# Nanobody mutations against a Rotaria ubiquitin-like domain-containing protein

The target is a ubiquitin-like domain-containing protein from Rotaria, possibly a single domain of it.

Target sequence: MTTQEVLVTVKGHARLIEIDTNTVTMDSICRQIKIAVGLDDDTPTLIEIYNAKWKNFVAFTKIKQLYQERMIHFQLDEVTNLPDLNLLVRKI

Starting nanobody sequence: QVQLQESGGGLVQAGGSLRLSCAASGSVTRLDSMGWYRQAPGKQREFVAISFGVAKGYAGSVKGRFTISRDNAKNTVYLQMNSLEPEDTAVYYCNVRKDDTKYWGQGTQVTVSA

This is the structural model for those sequences.
Amino acid sequence: MTTQEVLVTVKGHARLIEIDTNTVTMDSICRQIKIAVGLDDDTPTLIEIYNAKWKNFVAFTKIKQLYQERMIHFQLDEVTNLPDLNLLVRKI
Amino acid sequence: QVQLQESGGGLVQAGGSLRLSCAASGSVTRLDSMGWYRQAPGKQREFVAISFGVAKGYAGSVKGRFTISRDNAKNTVYLQMNSLEPEDTAVYYCNVRKDDTKYWGQGTQVTVSA
């Protein structure tokens, strides 16, 4: 059994998806999330993961963040303005 | 390094069905994603469907009508197209990703008559 169910929210609308956890790289996981919500795997997106300690979404930048939570919840934003990533991080 | 051969296109009446196939050859170990794009005359190429691992994704205009499937032993991806509409008329291109490189087929014509 090599799949995991995770929650993904896009524009406030949540859905459950399955991700393949056999090959775990940032690229593989991010592409699976995008594909599952109907995006091309090359679509620029900001992907965040919920951190229960801080009760907030934080940038998904490290694979270990998948293992830090009992329930895995991603949030996606489309990059509609080529913003500096620092802008998004500062708003957290 | 990866060569793609599409088949299954043709002329069909609205409401009909077609099944496209795309076989990959060459350096085909560990293919990442396989998928389908289409381009109608005078329009930009658009995403149709993609398969990566257990994930399957569809453009909104084809969701519920098209189904992607994949045979990893044969390195072949399929697109079952049901309830075809004239707006589905396009050249359909197979796409495969290996590492950071995308490979494209030469395309197969699908024409849906009213």

All structures and mutation effects described here are computational predictions, not measurements.

## Design 1: Phe52Tyr

Phe52Tyr brings essentially no predicted change in binding, so the starting nanobody remains the template, the best design so far. In CDR2, either ring packs against target Ser28, Arg31, Gln32 and Ile35, suggesting that this helical surface tolerates the added hydroxyl. The salt bridge to target Arg31 passes from binder Asp32 to Asp100.

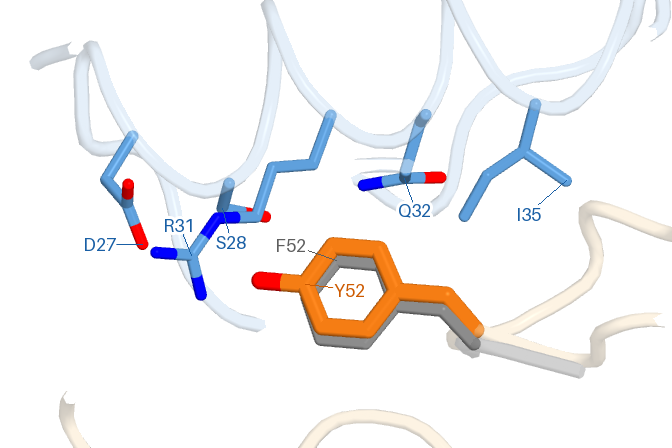
Phe52Tyr beside target Ser28, Arg31, Gln32 and Ile35, with the old side chain gray, the new one orange and target residues blue. Here and below, any dashes link polar atoms that lie close in one sampled model; the description keeps to bonds found in a majority of the models.

## Design 2: Phe52Glu/Arg97Met

The Phe52Glu/Arg97Met variant has lower predicted affinity than the template and is discarded. It cannot be placed reliably on the target. The mutations remove both the ring lying against the helix and the CDR3 charge that pairs with target Asp41 and Asp42, and either loss could be responsible.

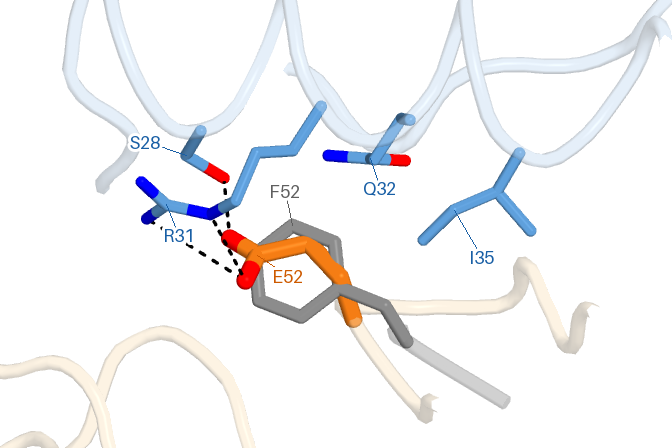
Phe52Glu with target Ser28, Arg31, Gln32 and Ile35.

## Design 3: Tyr58Asn

As a variant of the template, Tyr58Asn is predicted to be a stronger binder, and it becomes the new template. Both the large aromatic side chain and the small amide only graze target Gly38 from this CDR2 position, so the contacts do not explain the gain.

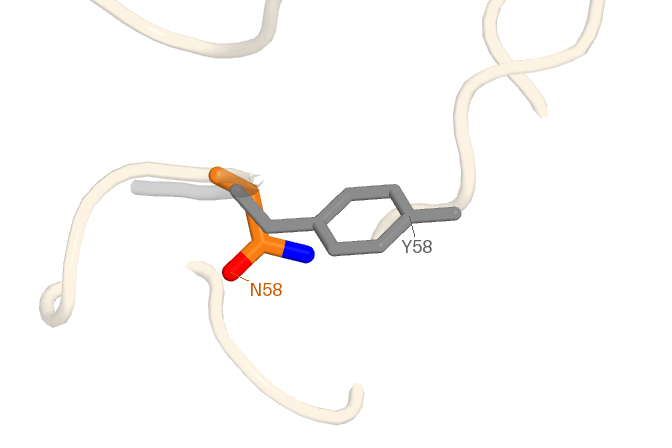
Tyr58Asn, with no target residue near enough to be drawn.

## Design 4: Lys102Ser

The computed effect of Lys102Ser is a large decrease in binding, and the template keeps its lysine. This CDR3 residue forms a salt bridge with target Asp42, whereas the serine variant has no dependable bound model. Serine is short and neutral, so the loss probably reflects a need for positive charge within reach of the target's acidic loop.

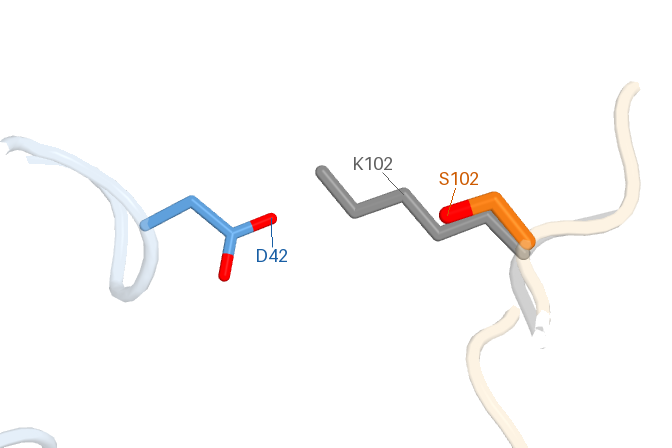
Lys102Ser, overlaid on the template's pose, with target Asp42.

## Design 5: Asn58Ser/Arg97Asp

Compared with the template, Asn58Ser/Arg97Asp has far lower modelled affinity and is not retained. Its placement on the target is uncertain. Binder Asn58 makes little contact, whereas Arg97 pairs with target Asp41 and Asp42. An aspartate would plausibly repel both, although this design alone cannot separate the two mutations.

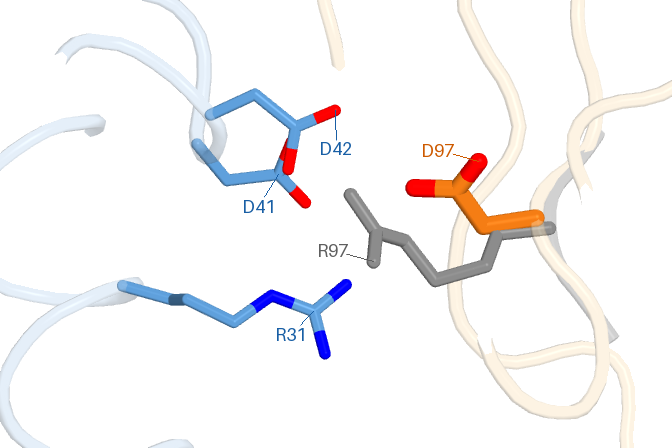
Arg97Asp, overlaid on the template's pose, with target Arg31, Asp41 and Asp42.

## Design 6: Phe52Lys

Phe52Lys is expected to make a much weaker binder, so the template is unchanged. No convincing complex emerges. Lysine lacks the flat face that phenylalanine presents to the target helix, and it would bring a positive charge near target Arg31. Both lost packing and repulsion may contribute.

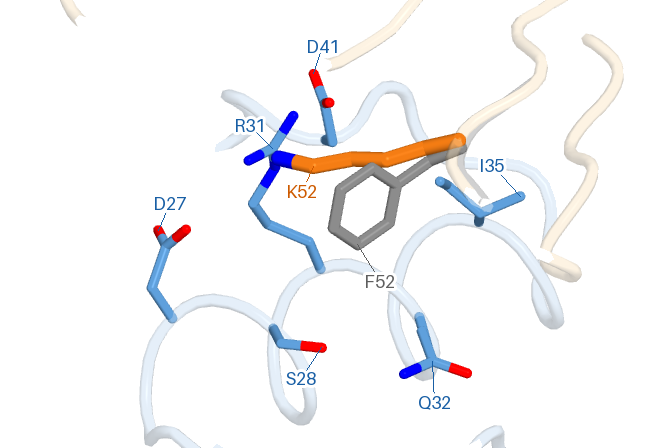
Phe52Lys, overlaid on the template's pose, with target residues including Ser28, Arg31, Gln32 and Ile35.

## Design 7: Asn58Ser

For Asn58Ser, the predicted change in binding is negligible, and the template keeps Asn58. Serine, like asparagine, only brushes target Gly38. Because this mutation is harmless alone, the large loss in design 5 points to Arg97Asp.

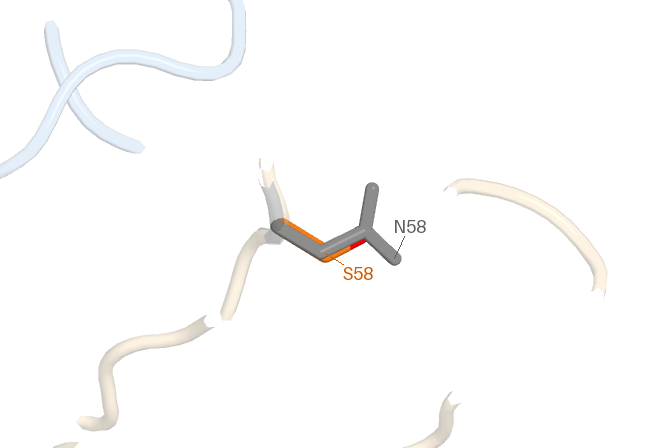
Asn58Ser, with no target residue close enough to appear.

## Design 8: Asp32Asn

The computed affinity of Asp32Asn is lower than that of the template, which stays as it is. In CDR1, Asp32 forms a salt bridge with target Arg31. Asparagine keeps the shape but not the charge, and the variant has no well-defined binding mode. The charge may matter more than this particular bridge, which design 1 exchanges for another at no evident cost.

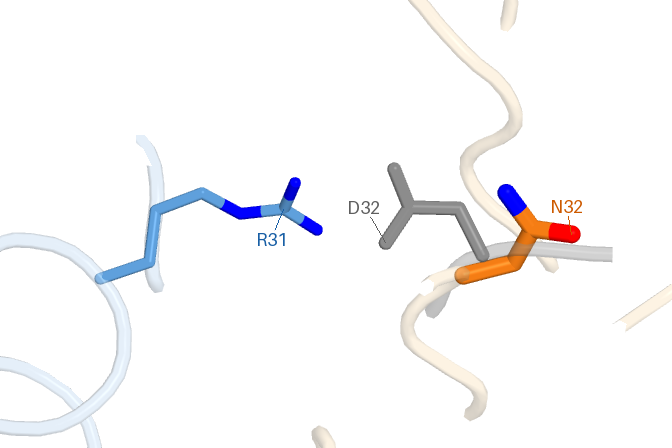
Asp32Asn with target Arg31.

## Design 9: Lys56Thr/Arg97Lys

Lys56Thr/Arg97Lys is a stronger predicted binder, and both mutations enter the template. At CDR2 position 56, either residue scarcely reaches target Ile35. Binder Arg97 pairs with target Asp41 and Asp42 but also lies against the like-charged target Arg31. Lys97 avoids that neighbor and bridges to target Asp40 as well as Asp41 and Asp42.

This better charge match is a plausible source of the gain, though the mutations are not separated here. The improvement comes despite the loss of the bridge between binder Asp32 and target Arg31.

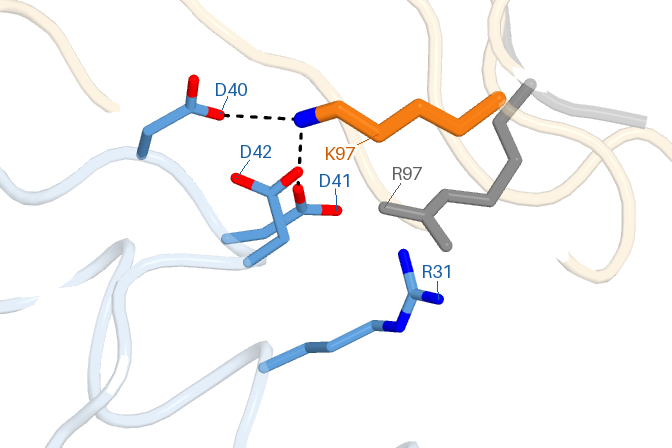
Arg97Lys with target Arg31, Asp40, Asp41 and Asp42.

## Design 10: Gly57Ala

The modelled result of Gly57Ala is a large drop in binding, so glycine stays. This CDR2 residue has only marginal contact with target Ile35, and the variant cannot be positioned with confidence. The contacts do not explain so large an effect, but the backbone may need a conformation available to glycine, or there may be no room for a methyl group.

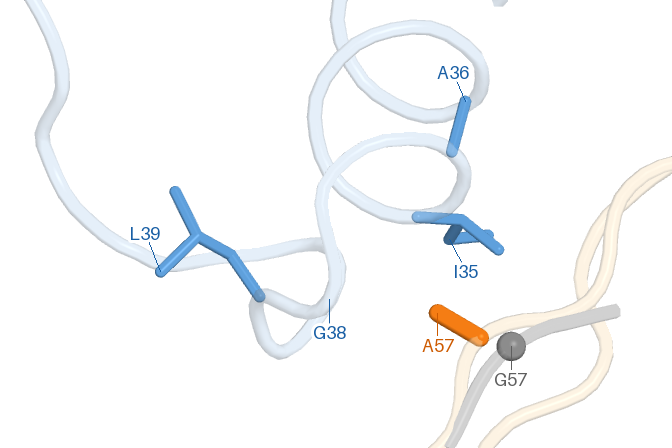
Gly57Ala, overlaid on the template's pose, with target Ile35, Ala36, Gly38 and Leu39.

## Design 11: Ile50Gly

The predicted affinity of Ile50Gly is higher than the template's, and the mutation is carried forward. In CDR2, Ile50 packs against target Ile35 and Asp41, whereas glycine only skims Ile35. Binder Phe52 also loses its contact with target Ile35, while binder Val54 gains packing against target Thr3 and Ile19. Removing the branched side chain may let CDR2 settle closer to the target's strands, or may relieve the charged Asp41 of a nonpolar neighbor.

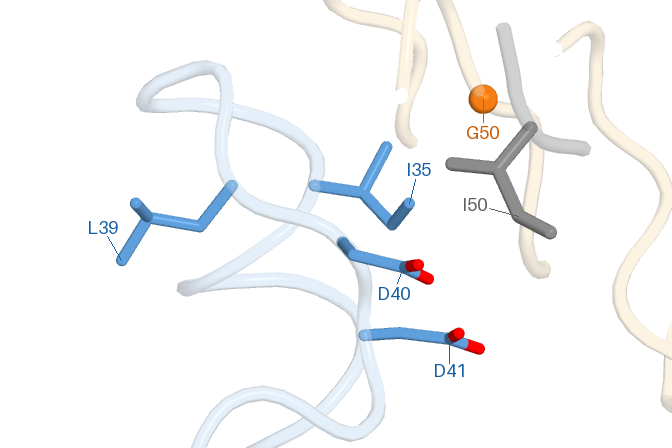
Ile50Gly with target Ile35, Leu39, Asp40 and Asp41.

## Design 12: Gly50Ser/Thr56Ser

Gly50Ser/Thr56Ser is computed to be a far weaker binder than the template and is set aside. Ser50 adds a glancing contact with target Leu39, Ser56 keeps threonine's faint contacts with target Ile35 and Ala36, and binder Phe52 regains packing against Ile35. These small shifts do not account for the loss, which cannot be assigned to either mutation.

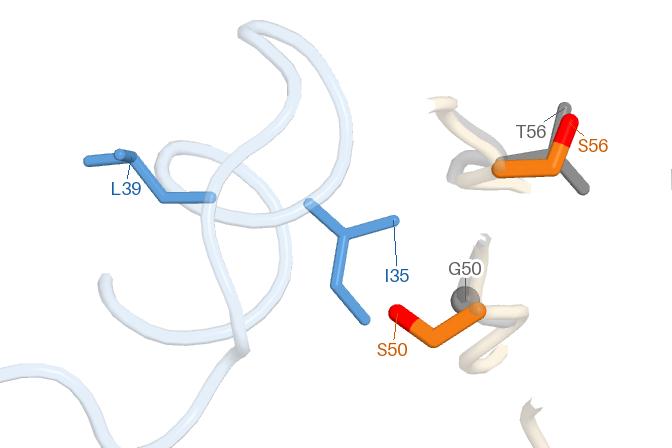
Gly50Ser/Thr56Ser with target Ile35 and Leu39.

## Design 13: Phe52Met/Thr56Ile

Predicted binding decreases with Phe52Met/Thr56Ile, and neither mutation is kept. Methionine covers target Ser28, Arg31 and Gln32 as phenylalanine does, and position 56 remains peripheral. Binder Ala55 loses its packing against target Ile35, although binder Phe47, Val54 and Lys97 gain contacts. A flexible chain may fit the helix less well than a ring, but Thr56Ile could also be responsible.

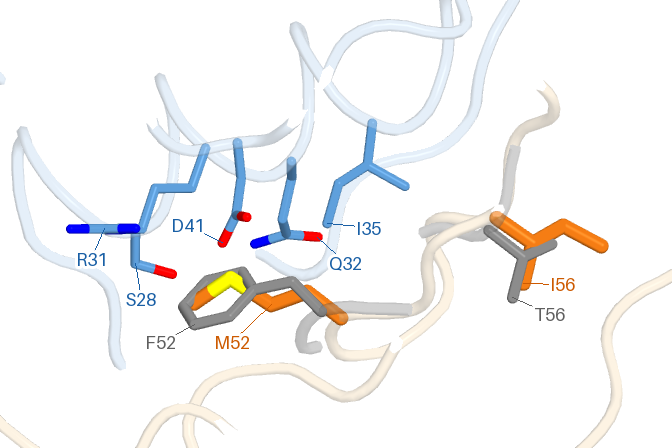
Phe52Met/Thr56Ile with target Ser28, Arg31, Gln32, Ile35 and Asp41.

## Design 14: Lys97Arg

Relative to the template, the Lys97Arg reversion has much lower expected affinity, so lysine stays. Arginine keeps the bridges to target Asp41 and Asp42, but loses the one to Asp40 and again approaches target Arg31. Binder Asp100 also comes near the like-charged target Asp27, and new packing by binder Phe47 does not compensate. Lysine's compact ammonium group appears to suit the acidic loop better than the broad guanidinium group does.

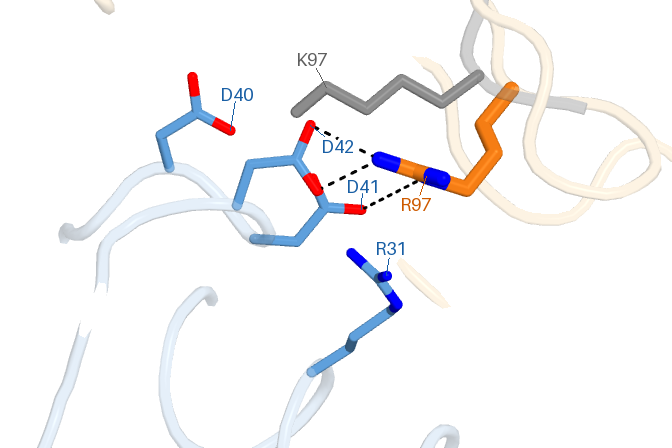
Lys97Arg with target Arg31, Asp40, Asp41 and Asp42.

## Design 15: Thr56Lys/Lys97Arg

As a variant of the template, Thr56Lys/Lys97Arg is a weaker predicted binder and is not adopted. Arg97 again gives up target Asp40 and lies against target Arg31, while Lys56, like threonine, hardly meets target Ile35 and Ala36. The loss is smaller than with Lys97Arg alone, so Lys56 may partly offset it. This supports Lys97, rather than Thr56, as the source of the gain in design 9.

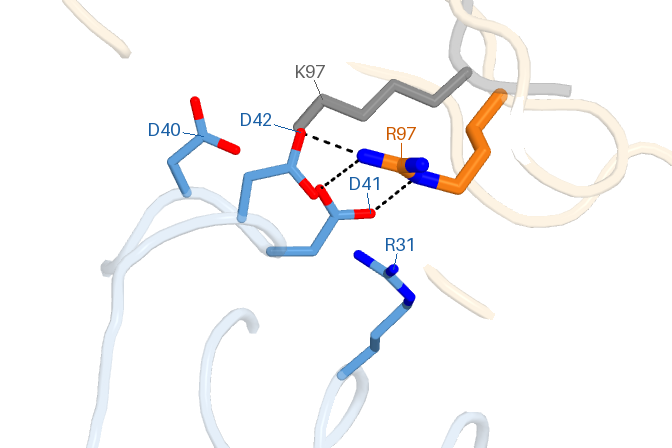
The Lys97Arg mutation of this pair, with target Arg31, Asp40, Asp41 and Asp42.

## Design 16: Gly50Asp/Val54Gly

The computed change for Gly50Asp/Val54Gly is a steep decrease in binding, and the template stands. The variant yields no trustworthy bound structure. Val54Gly removes the CDR2 side chain that rests against target Met1, Thr3, Ile19 and Asp20, while Asp50 would add negative charge near the acidic loop. Either could explain the result.

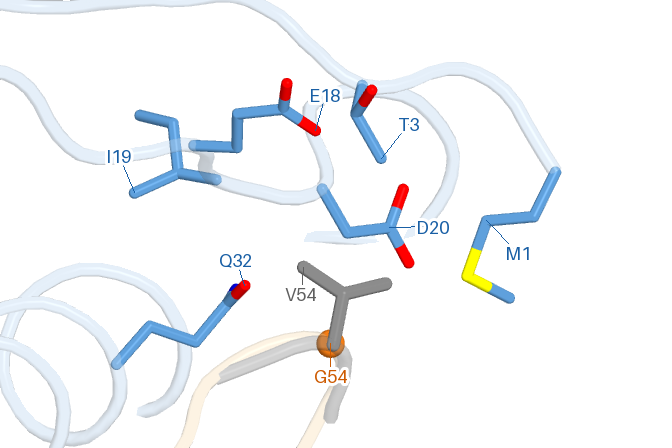
Val54Gly, overlaid on the template's pose, with target residues including Met1, Thr3, Ile19 and Asp20.

## Tyr58Asn/Lys56Thr/Arg97Lys/Ile50Gly and the target's preferences

The best design overall is design 11, which carries these four mutations. It is predicted to bind far better than the starting nanobody, and its interface is modelled with moderate confidence.

Final sequence: QVQLQESGGGLVQAGGSLRLSCAASGSVTRLDSMGWYRQAPGKQREFVAGSFGVATGNAGSVKGRFTISRDNAKNTVYLQMNSLEPEDTAVYYCNVKKDDTKYWGQGTQVTVSA

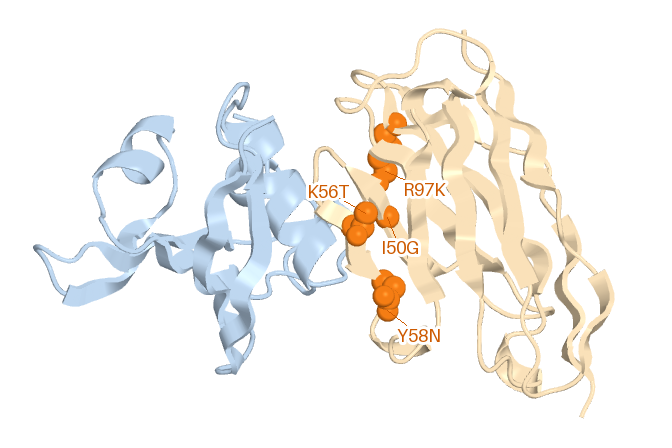
The final complex, with the target pale blue, the binder pale orange and the side chains that differ from the start as orange spheres.

The predictions favor lysines at binder positions 97 and 102, facing the target's Asp40–Asp42 loop. Binder Ser33 and Tyr37 add hydrogen bonds to this loop and Phe47 packs against it, although none of these three is varied. Against the target helix, the models favor phenylalanine or tyrosine at binder position 52, with Ala55 packing alongside. The nonpolar binder Val54 covers the target's N-terminus and nearby strands.

Elsewhere in the binder, the predictions favor glycine at 50 and 57, aspartate at 32 and a small polar residue at 58. They disfavor aspartate or arginine at 97, loss of the charge at 102, lysine at 52 and even alanine at 57. Glutamate or methionine at 52, serine or aspartate at 50 and glycine at 54 also warrant caution, though each is seen only alongside another mutation.